The target here is the Tse2 ADP-ribosyltransferase toxin domain from Pseudomonadota, and the binder is a small designed protein of 94 residues.

Target sequence: MAKTQTRLYRGVRKESFPDGVIVEEHAVPGVLYPSFTDSSHQTVVGGKAVTRTRPADVYPYLHGGREVIDPGRGTSLFDKTNAFGSKHWWYFSIPEGTVIPDSLRIRHTGYNETYKAEHYQIEAATLRMQLDAYKGALDNLARNAIVKRYEDAR
Starting binder sequence: MSLAEELEEKSKEFLSEVSDGDADGFIVFVKLNGKPTALIFKFDDGKFELQNFVDNATEATVESYADEIDRDGDVDIYALNLDSDADRDFELDE

Folding the sequences together gives this model.
């Protein structure tokens, strides 16, 4: 049974997980979901406000009339908290030794020079994983992280 | 003070004047004596902290780092011309 090899952190935006939910202490549904559609946000370029479009993390596609996804893209994790600061982000912690559902894998993808942290990715373990199964597996991983935290606290 | 330290300090001073630190990353494309450098900062705990320093930077270099940041967070990009006070800010896309 595969387990996480180090403590990992998932940053989520506070606007997506606003109030009544404590991301850092609960397995909130969707806390580990990647983006599935392109989005837009405002940034500053050359002293002017501009709109940038951010590509989705994962693009589901139809196979046999069902939405499916492939490995290779997924949910970003870092081995340090606060990679994006605390102003706009909550951080969900996944302890070392957390059980990884068999339908998922966590792959080390390299060092991120900008955030000064090792980057990892949660992805489907096989081709053409059904999207609903993928979301369910991600929610199971989040619950497994909470279980591991309780086991460690004993 | 070294050139790298001077560019860092000038970039932090500039960012403090023009930014509220609302992004996840800040790139300052600095020109001094006709030579461009890219400095990449994070704003955390009320401070701009230098993450990387790239000599002989180009707009493509800046775009590459901006894309890296923008993959997971938000990035602000600034241009700082230290060769002229009248042209402190300039557009990256001409």
């Amino acid at each position: 049974m595969a387990k996480t090899q180090t403590r990992l952190y998932r940053g989520v935006r506070k606007e997506s997980f606003p109030d009544g939910v404590i991301v850092e202490e609960h397995a909130v549904p969707g806390v580990l979901y990647p983006s599935f559609t392109d989005s837009s946000h405002q940034t500053v370029v050359g002293g002017k406000a501009v709109t940038r479009t951010r590509p989705a993390d994962v693009y589901p596609y139809l196979h046999g009339g069902r939405e499916v996804i492939d490995p290779g893209r997924g949910t970003s994790l870092f081995d340090k908290t606060n990679a994006f600061g605390s102003k706009h982000w909550w951080y969900f912690s996944i302890p070392e030794g957390t059980v990884i559902p068999d339908s998922l894998r966590i792959r080390h993808t390299g060092y991120n020079e900008t955030y000064k942290a090792e980057h990892y990715q949660i992805e489907a373990a096989t081709l053409r994983m059904q999207l609903d199964a993928y979301k369910g597996a991600l929610d199971n991983l989040a619950r497994n992280a909470i279980v591991k935290r309780y086991e460690d606290a004993r | 003070m070294s050139l790298a330290e001077e560019l860092e300090e000038k970039s932090k001073e500039f960012l403090s004047e023009v930014s509220d630190g609302d992004a996840d990353g800040f790139i300052v494309f600095v020109k001094l004596n006709g030579k461009p450098t890219a400095l990449i900062f994070k704003f955390d705990d009320g401070k701009f902290e230098l993450q990387n320093f790239v000599d002989n930077a180009t707009e493509a270099t800046v775009e590459s780092y901006a894309d890296e940041i923008d993959r997971d967070g938000d990035v602000d990009i600034y241009a700082l011309n230290l060769d002229s006070d009248a042209d402190r800010d300039f557009e990256l896309d001409e």

The site on the target is a strand-rich face edged by loops. Its strands supply positive charge (Arg13, Lys48, Arg52, Arg54), the polar residues His41 and Thr43, and a greasy stretch at Val44 and Val45. Its loops add Lys87, the aromatic rings of Phe84 and Tyr115, and Thr114, with Trp89 on a strand close by.

The starting binder meets this face with many acidic side chains. Its Asp22 pairs with the target's Lys87, its Asp24 and Asp74 with Arg13, and its Asp67 and Asp70 with Arg52. Binder strand 4 runs along the target's Val44 to Gly46 through backbone hydrogen bonds, and binder helix 2 covers Thr114 and the arginines.

All structures and outcomes below are computed, not measured, and only experiments could confirm them. Each mutant is compared with the running best, which at first is the starting design.

## Mutant 1: Glu68→Leu and Tyr78→Ala

What happens when the binder gives up an acid on helix 2 and an aromatic ring on strand 4?

Result: Predicted affinity falls sharply with these two substitutions, and the running best stays. Glu68 had hydrogen-bonded to the target's Thr114, and Tyr78 had rested against Val44. The model finds no reliable placement for the mutant, so the new contacts cannot be read. Leu cannot replace the acid's hydrogen bond and Ala has no ring, which may explain the drop, though the pair cannot be separated.

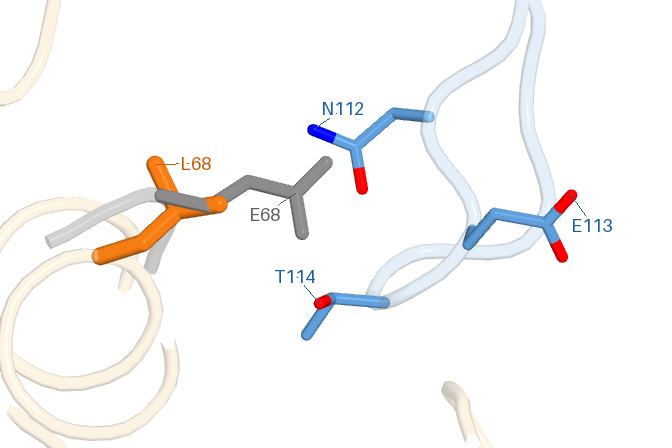
Glu68→Leu drawn on the earlier design's pose, with the old side chain gray, the new one orange and the target's Asn112, Glu113 and Thr114 blue. Dashes in these pictures mark polar contacts in a single prediction; only those that persist from model to model count as bonds in the text.

## Mutant 2: Gln51→Met and Glu63→Gln

Can strand 3 take a greasier side chain at 51 while helix 2 trades an acid for its neutral amide at 63?

Result: The pair is predicted to be strongly deleterious, so neither substitution is kept. Before the change, Gln51 only grazed the target's Glu113, Thr114 and Lys116, and Glu63 had no lasting contact at all. The mutant's pose is too uncertain to interpret. These contacts do not explain so large a loss.

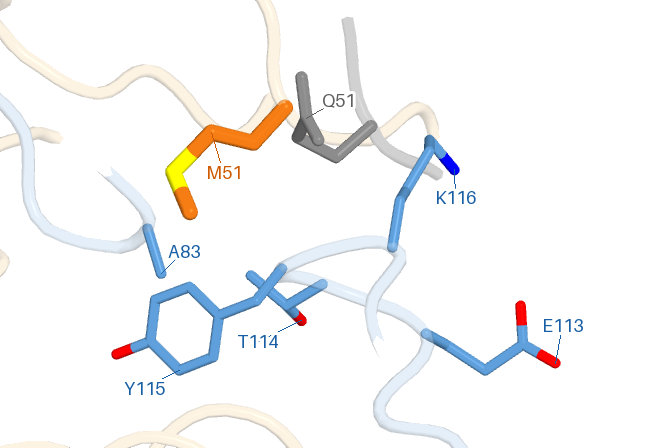
Gln51→Met beside the target's Ala83, Glu113, Thr114, Tyr115 and Lys116.

## Mutant 3: Asp72→Glu and Gly73→Ala

What does a little extra side chain do where helix 2 ends and the next loop begins?

Result: The mutant is far more likely to bind, by the model, and both substitutions carry forward in a new running best. Asp72 had sat against the target's Phe84. Glu72 keeps that contact, hydrogen-bonds to Ser76 and adds a backbone hydrogen bond to Arg13, despite lying near the like-charged Asp57. Residue 73 keeps its backbone hydrogen bond to Arg54, and Ala73 now also touches Phe84. Some contacts are lost elsewhere, including the Asp70 salt bridge with Arg52. The added reach and surface probably help, but the two changes are not tested apart.

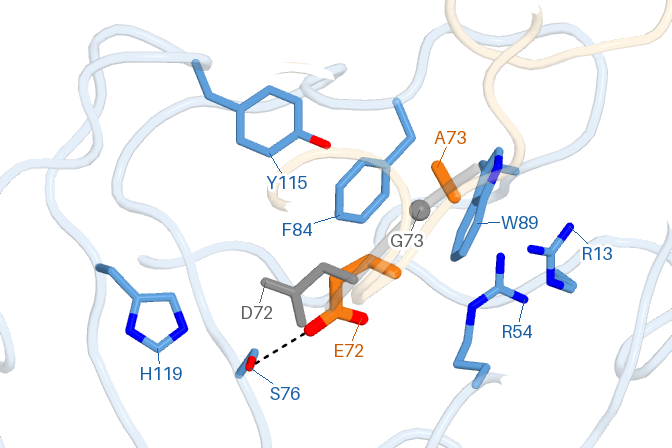
Asp72→Glu and Gly73→Ala near the target's Arg13, Arg54, Ser76, Phe84, Trp89, Tyr115 and His119.

## Mutant 4: Asp70→Glu and Val75→Ile

If charge is kept at 70 on helix 2 and grease is kept at 75 on strand 4, does one more carbon in each matter?

Result: Predicted affinity decreases greatly, and the running best is unchanged. Asp70 had hydrogen-bonded to the target's His41 and formed a salt bridge with Arg54. Glu70 loses both, though it pairs with Arg52 and keeps its backbone hydrogen bond to Arg54. Ile75 gains a backbone hydrogen bond to Thr43, where Val75 had made only glancing contact. The longer acid may suit this spot less well, but Ile75 could share the blame.

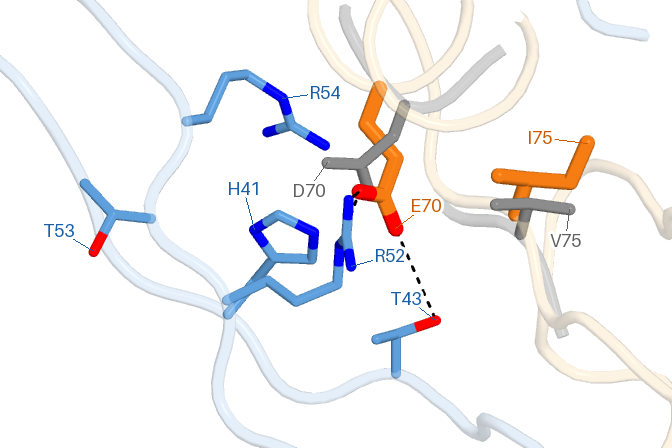
Asp70→Glu and Val75→Ile near the target's His41, Thr43, Arg52, Thr53 and Arg54.

## Mutant 5: Ile69→Asn and Ile77→Phe

How does the binder respond to a polar residue at 69 on helix 2 together with a large ring at 77 on strand 4?

Result: This mutant is much less likely to bind, by the model, and is set aside. Ile69 had covered the target's Thr114. Ile77 had rested on Val45, while its backbone paired with Val44 and Gly46. No trustworthy pose emerges for the mutant. Asn is more polar and Phe bulkier than the Ile each replaces, so either could disturb a snug, greasy contact.

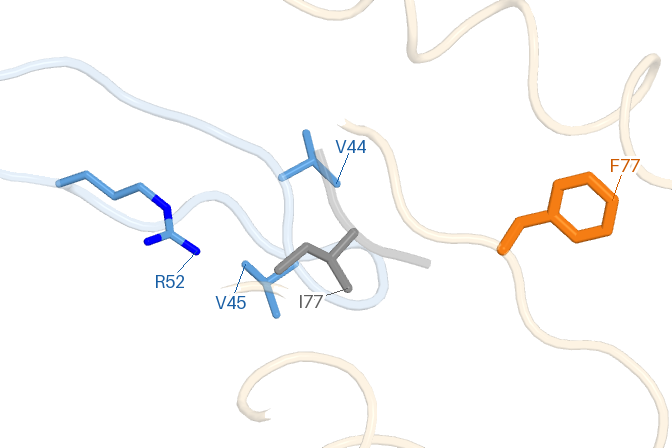
Ile77→Phe drawn on the earlier design's pose, with the target's Val44, Val45 and Arg52.

## Mutant 6: Gly21→Asp and Tyr65→Ala

What follows from adding an acid in the loop at 21 and trimming a ring from helix 2 at 65?

Result: The combination is predicted to be very harmful, and the running best stands. Position 21 keeps its backbone hydrogen bond to the target's Lys87, and the new acidic side chain adds no contact of its own. Tyr65 had lain against Thr114, which Ala65 scarcely reaches. The backbone hydrogen bond from Glu72 to Arg13 also disappears. Losing the ring's surface is a plausible cause, though Asp21 is not cleared.

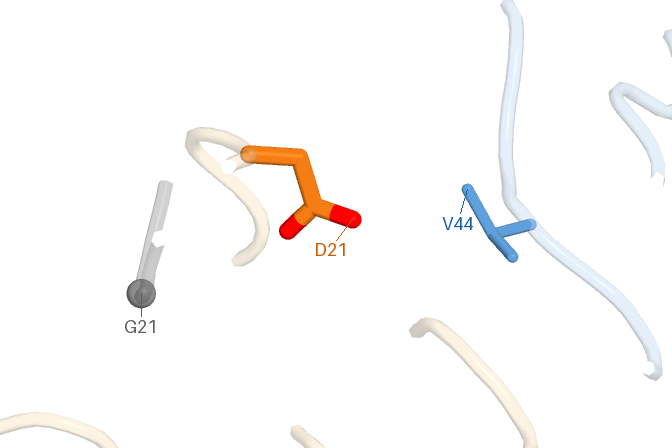
Gly21→Asp with the old binder laid onto the new pose, and the target's Val44 shown.

## Mutant 7: Phe26→Tyr and Phe43→Tyr

Does it matter if two Phe rings, at 26 on strand 1 and 43 on strand 2, each gain a hydroxyl group?

Result: Predicted affinity drops by a large margin, and both Phe residues remain in the running best. Phe43 had rested against the target's Lys87, whereas Phe26 had no steady partner there. The mutant cannot be placed with confidence. Tyr is only slightly larger and more polar than Phe, and the known contacts do not account for the size of the loss.

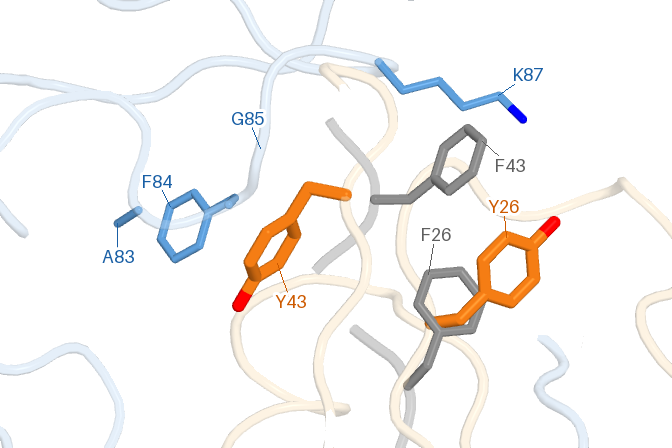
Phe43→Tyr and Phe26→Tyr drawn on the earlier design's pose, with the target's Ala83, Phe84, Gly85 and Lys87.

## Mutant 8: Glu72→Tyr and Ala73→Leu

Would bigger, greasier side chains at 72 and 73 make better use of the target's aromatic patch?

Result: They are predicted to be highly deleterious, and the running best keeps Glu72 and Ala73. Contacts do grow locally: Tyr72 hydrogen-bonds to the target's Ser76 and His119 and touches Phe78, Phe84 and Tyr115, while Leu73 reaches Phe84, Trp89 and Tyr115. Yet residue 73 loses its backbone hydrogen bond to Arg54, and the salt bridges from Asp22 to Lys87 and Asp24 to Arg13 vanish. The added bulk may cost more in lost charge pairing than it gains in surface.

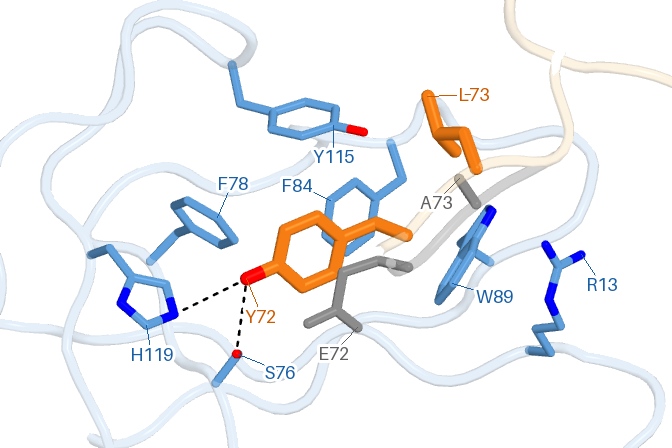
Glu72→Tyr and Ala73→Leu near the target's Arg13, Ser76, Phe78, Phe84, Trp89, Tyr115 and His119.

## Mutant 9: Gln51→Ile and Asp76→Glu

What if strand 3 turns greasy at 51 while the acid at 76 on strand 4 grows longer?

Result: Predicted affinity falls, clearly but not drastically, so the running best is retained. Gln51 had made a backbone hydrogen bond to the target's Lys116, and Ile51 merely brushes Lys116 and Thr114. Asp76 had hydrogen-bonded through its side chain to the backbone of Val44. Glu76 still touches Val44 but loses that bond. The extra length at 76 is one possible reason, and the change at 51 is another.

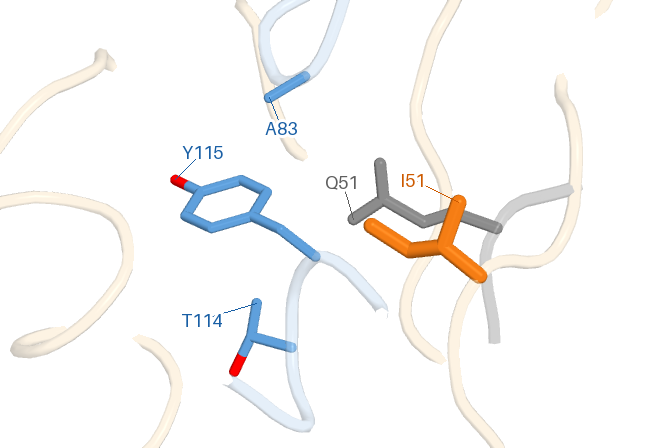
Gln51→Ile beside the target's Ala83, Thr114 and Tyr115.

## Mutant 10: Gln51→Met and Asp74→Ser

Can the binder replace the acid at 74 on strand 4 with a small, neutral residue while Met sits at 51?

Result: The pair is predicted to be neutral, and the running best is left as it was. Asp74 had formed salt bridges with the target's Arg13 and Arg54, whereas Ser74 only grazes Arg54. Met51 gives up the backbone hydrogen bond to Lys116 but settles against Tyr115. Gains and losses may cancel, and this mutant cannot show how each substitution behaves alone.

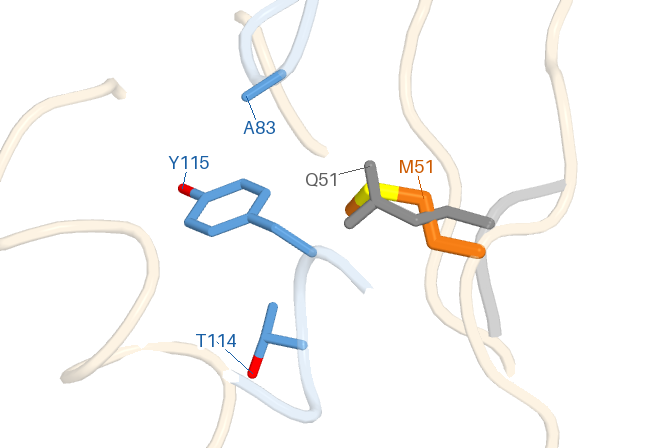
Gln51→Met beside the target's Ala83, Thr114 and Tyr115.

## Mutant 11: Glu68→Tyr and Ala73→Leu

How does helix 2 cope with a ring in place of its acid at 68, alongside Leu at 73?

Result: The mutant is far less likely to bind, by the model, and neither substitution is adopted. In the running best, Glu68 hydrogen-bonds to the target's Asn112 and lies on Thr114, while Ala73 touches Phe84 and makes a backbone hydrogen bond to Arg54. The mutant's pose is unreliable. Both new side chains are bulkier, which may crowd the surface, but their effects are not separated.

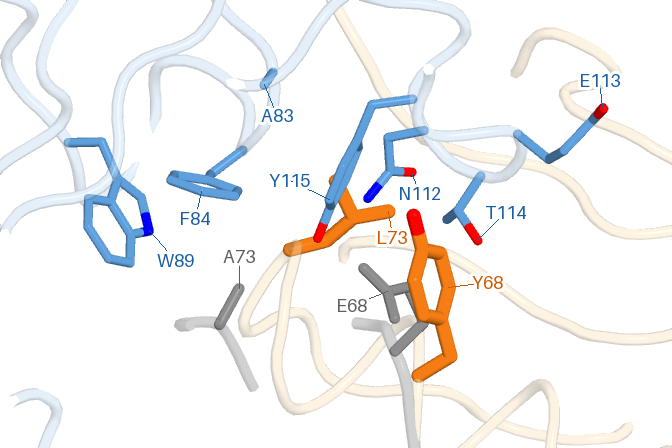
Ala73→Leu and Glu68→Tyr drawn on the earlier design's pose, with the target's Ala83, Phe84, Trp89, Asn112, Glu113, Thr114 and Tyr115.

## Mutant 12: Ala73→Tyr and Asp76→Tyr

Do two Tyr residues, one in the loop at 73 and one on strand 4 at 76, find useful partners?

Result: A steep fall in predicted affinity follows, and the running best holds. Ala73 had touched the target's Phe84, and Asp76 had hydrogen-bonded to the backbone of Val44 while resting on its side chain. The model offers no dependable arrangement for the two rings. Size is a likely problem at both places, and position 76 also loses its negative charge.

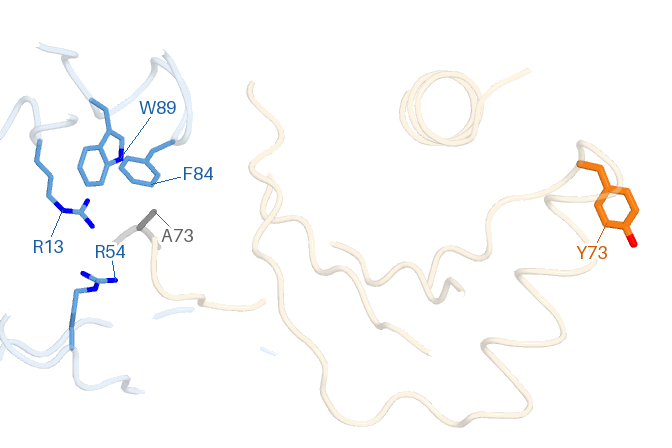
Ala73→Tyr drawn on the earlier design's pose, with the target's Arg13, Arg54, Phe84 and Trp89.

## Mutant 13: Gln51→Glu and Glu72→Asp

What changes when strand 3 gains an acid at 51 and the acid at 72 shrinks back to Asp?

Result: Together they are predicted to be harmful, to a moderate degree, and the running best keeps Gln51 and Glu72. Glu51 forms a salt bridge with the target's Lys80 but gives up the backbone hydrogen bond to Lys116. Asp72 still touches Phe84 and keeps its backbone hydrogen bond to Arg13, but no longer bonds to Ser76. The shorter acid may simply not reach, although Glu51 could also contribute.

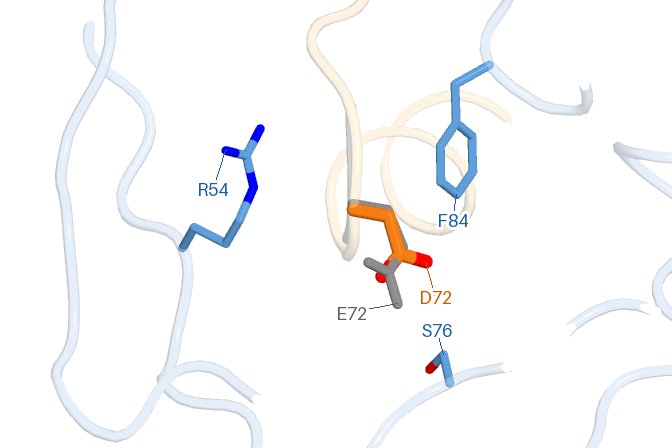
Glu72→Asp near the target's Arg54, Ser76 and Phe84.

## Mutant 14: Asp70→Trp and Tyr78→Met

Could a large ring at 70 on helix 2, with a flexible greasy chain at 78 on strand 4, serve this face?

Result: Predicted affinity decreases severely, and the running best is kept. Asp70 had paired with the target's Arg54, hydrogen-bonded to His41 and lain on Arg52, while Tyr78 had covered Val44. The mutant has no clear pose. Trp carries no charge to offer the arginines, a reasonable explanation, though losing the ring at 78 may matter too.

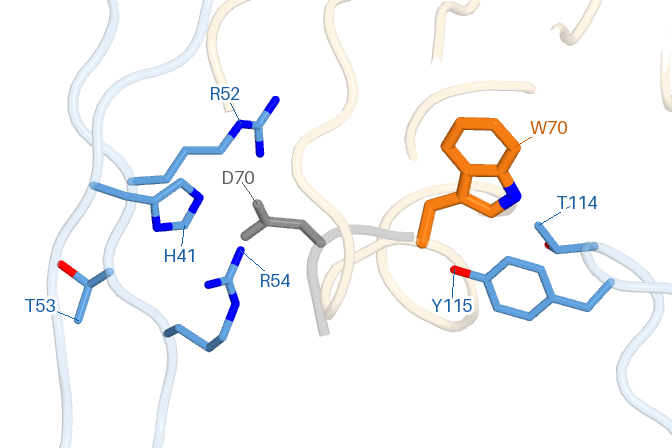
Asp70→Trp drawn on the earlier design's pose, with the target's His41, Arg52, Thr53, Arg54, Thr114 and Tyr115.

## Mutant 15: Asp45→Glu and Arg71→Leu

What is the effect of lengthening a loop acid at 45 and removing a positive charge from helix 2 at 71?

Result: The model rates this mutant much less likely to bind, so the running best does not change. Both original residues sat at the margin: Asp45 skimmed the target's Ser86, and Arg71 skimmed Arg54. The mutant's placement is not trustworthy, and such slight contacts leave the large loss unexplained.

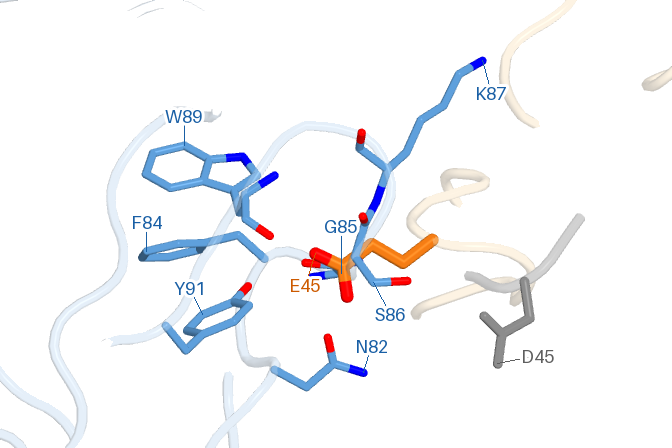
Asp45→Glu drawn on the earlier design's pose, with the target's Asn82, Phe84, Gly85, Ser86, Lys87, Trp89 and Tyr91.

## Mutant 16: Tyr65→Gly and Ala73→Met

Can helix 2 do without any side chain at 65 while the loop takes a long, greasy one at 73?

Result: The two substitutions are predicted to be badly deleterious, and the running best remains. Tyr65 had lain on the target's Thr114, and Ala73 had touched Phe84 while its backbone bonded to Arg54. No firm pose is available for comparison. Gly removes the ring entirely and Met adds bulk, so either change could be costly.

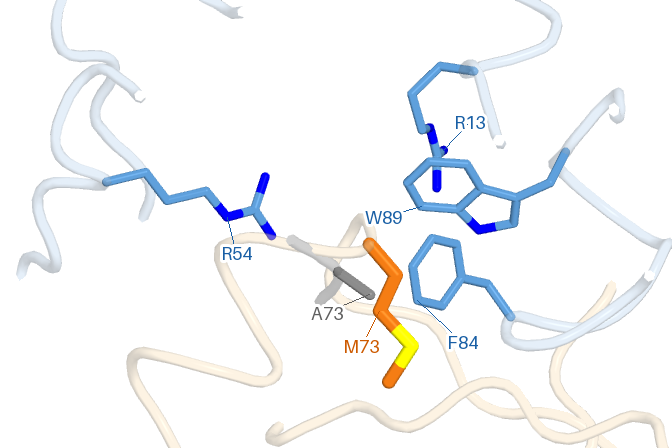
Ala73→Met near the target's Arg13, Arg54, Phe84 and Trp89.

## Mutant 17: Ala66→Pro and Glu72→Arg

What comes of placing Pro inside helix 2 at 66 and reversing the charge at 72?

Result: Predicted affinity collapses, and neither substitution is carried on. Ala66 had only skimmed the target's Arg52, while Glu72 had hydrogen-bonded to Ser76 and rested on Phe84. The mutant's pose is unresolved. Pro commonly disrupts helices, which may be enough to upset this one, but the switch from acid to base at 72 is not ruled out.

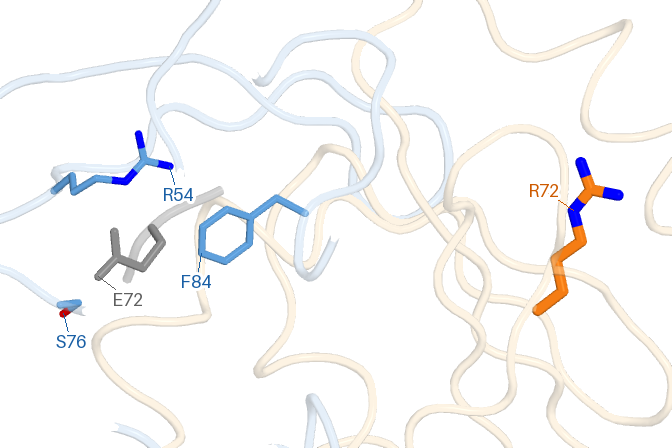
Glu72→Arg drawn on the earlier design's pose, with the target's Arg54, Ser76 and Phe84.

## Mutant 18: Gly25→Phe and Thr37→Tyr

What do two new rings do, one at 25 on strand 1 and one at 37 on strand 2?

Result: Predicted affinity rises, by a clear but not dramatic margin, and both substitutions join the running best. Gly25 had no steady contact, whereas Phe25 lies against the target's Phe84, Thr114 and Tyr115. Residue 37 touches nothing on the target before or after. Asp24 loses its salt bridge with Arg13, and Phe43 leaves Lys87, while Gln51 now rests on Thr114. The new aromatic surface at 25 is the likelier source of the gain, though Tyr37 is not tested separately.

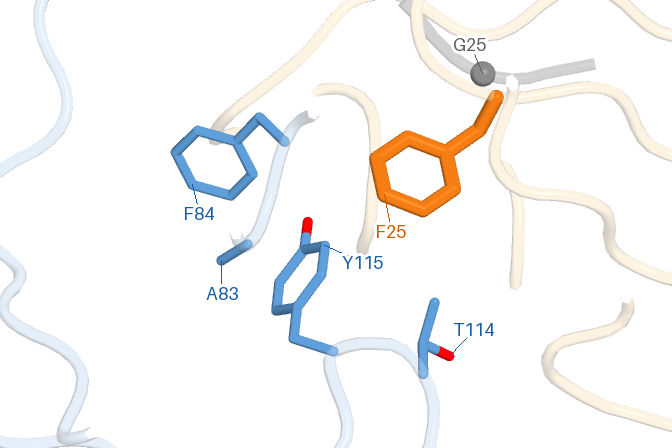
Gly25→Phe beside the target's Ala83, Phe84, Thr114 and Tyr115.

## The overall best

The last mutant is the overall best. It carries Gly25→Phe, Thr37→Tyr, Asp72→Glu and Gly73→Ala, and its predicted affinity is far above that of the starting design.

Final binder sequence: MSLAEELEEKSKEFLSEVSDGDADFFIVFVKLNGKPYALIFKFDDGKFELQNFVDNATEATVESYADEIDREADVDIYALNLDSDADRDFELDE

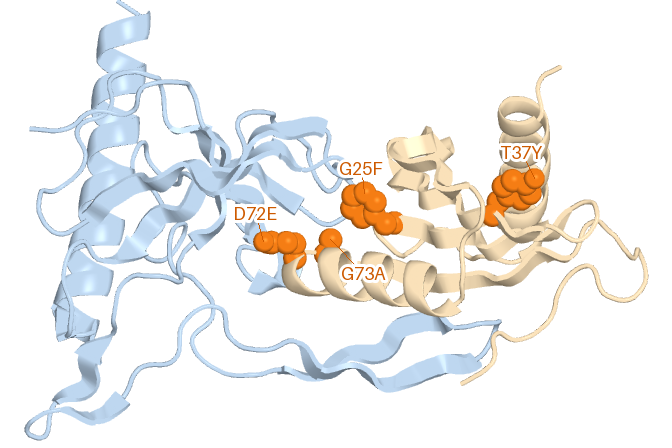
The whole final complex, with the target pale blue, the binder pale orange and the side chains that differ from the start shown as orange spheres.

## What this target wants from a binder

The predictions favor acidic side chains facing the target's basic patch. In the final model, binder Asp67, Asp70 and Asp74 pair with Arg52, Arg54 and Arg13, and Asp22 pairs with Lys87. Asp70 looks demanding, since both Glu and Trp go with large losses, though always beside another change. Asp74 looks more forgiving, because Ser there came with no net change.

Near the target's Phe84, the predictions favor Glu at 72 and a small Ala at 73. Asp, Tyr and Arg at 72 all appear in weaker mutants, as do Leu, Met and Tyr at 73. Every one of these was paired, so the pattern is suggestive, not proven. Phe at 25 seems to suit the surface formed by Phe84, Thr114 and Tyr115.

Along the target's Val44 and Val45, the better choices appear to be Asp76, Ile77 and Tyr78, and on Thr114, Tyr65, Glu68 and Ile69. Every replacement tried at these positions came with a predicted loss. Position 51 is harder to read: Met accompanied one large loss and one neutral result.

What to avoid, on this evidence, is bulk at 73, lost charge at 70, and the assumption that more contacts mean tighter binding. Mutant 8 gained many near its new side chains and was still predicted to be much worse.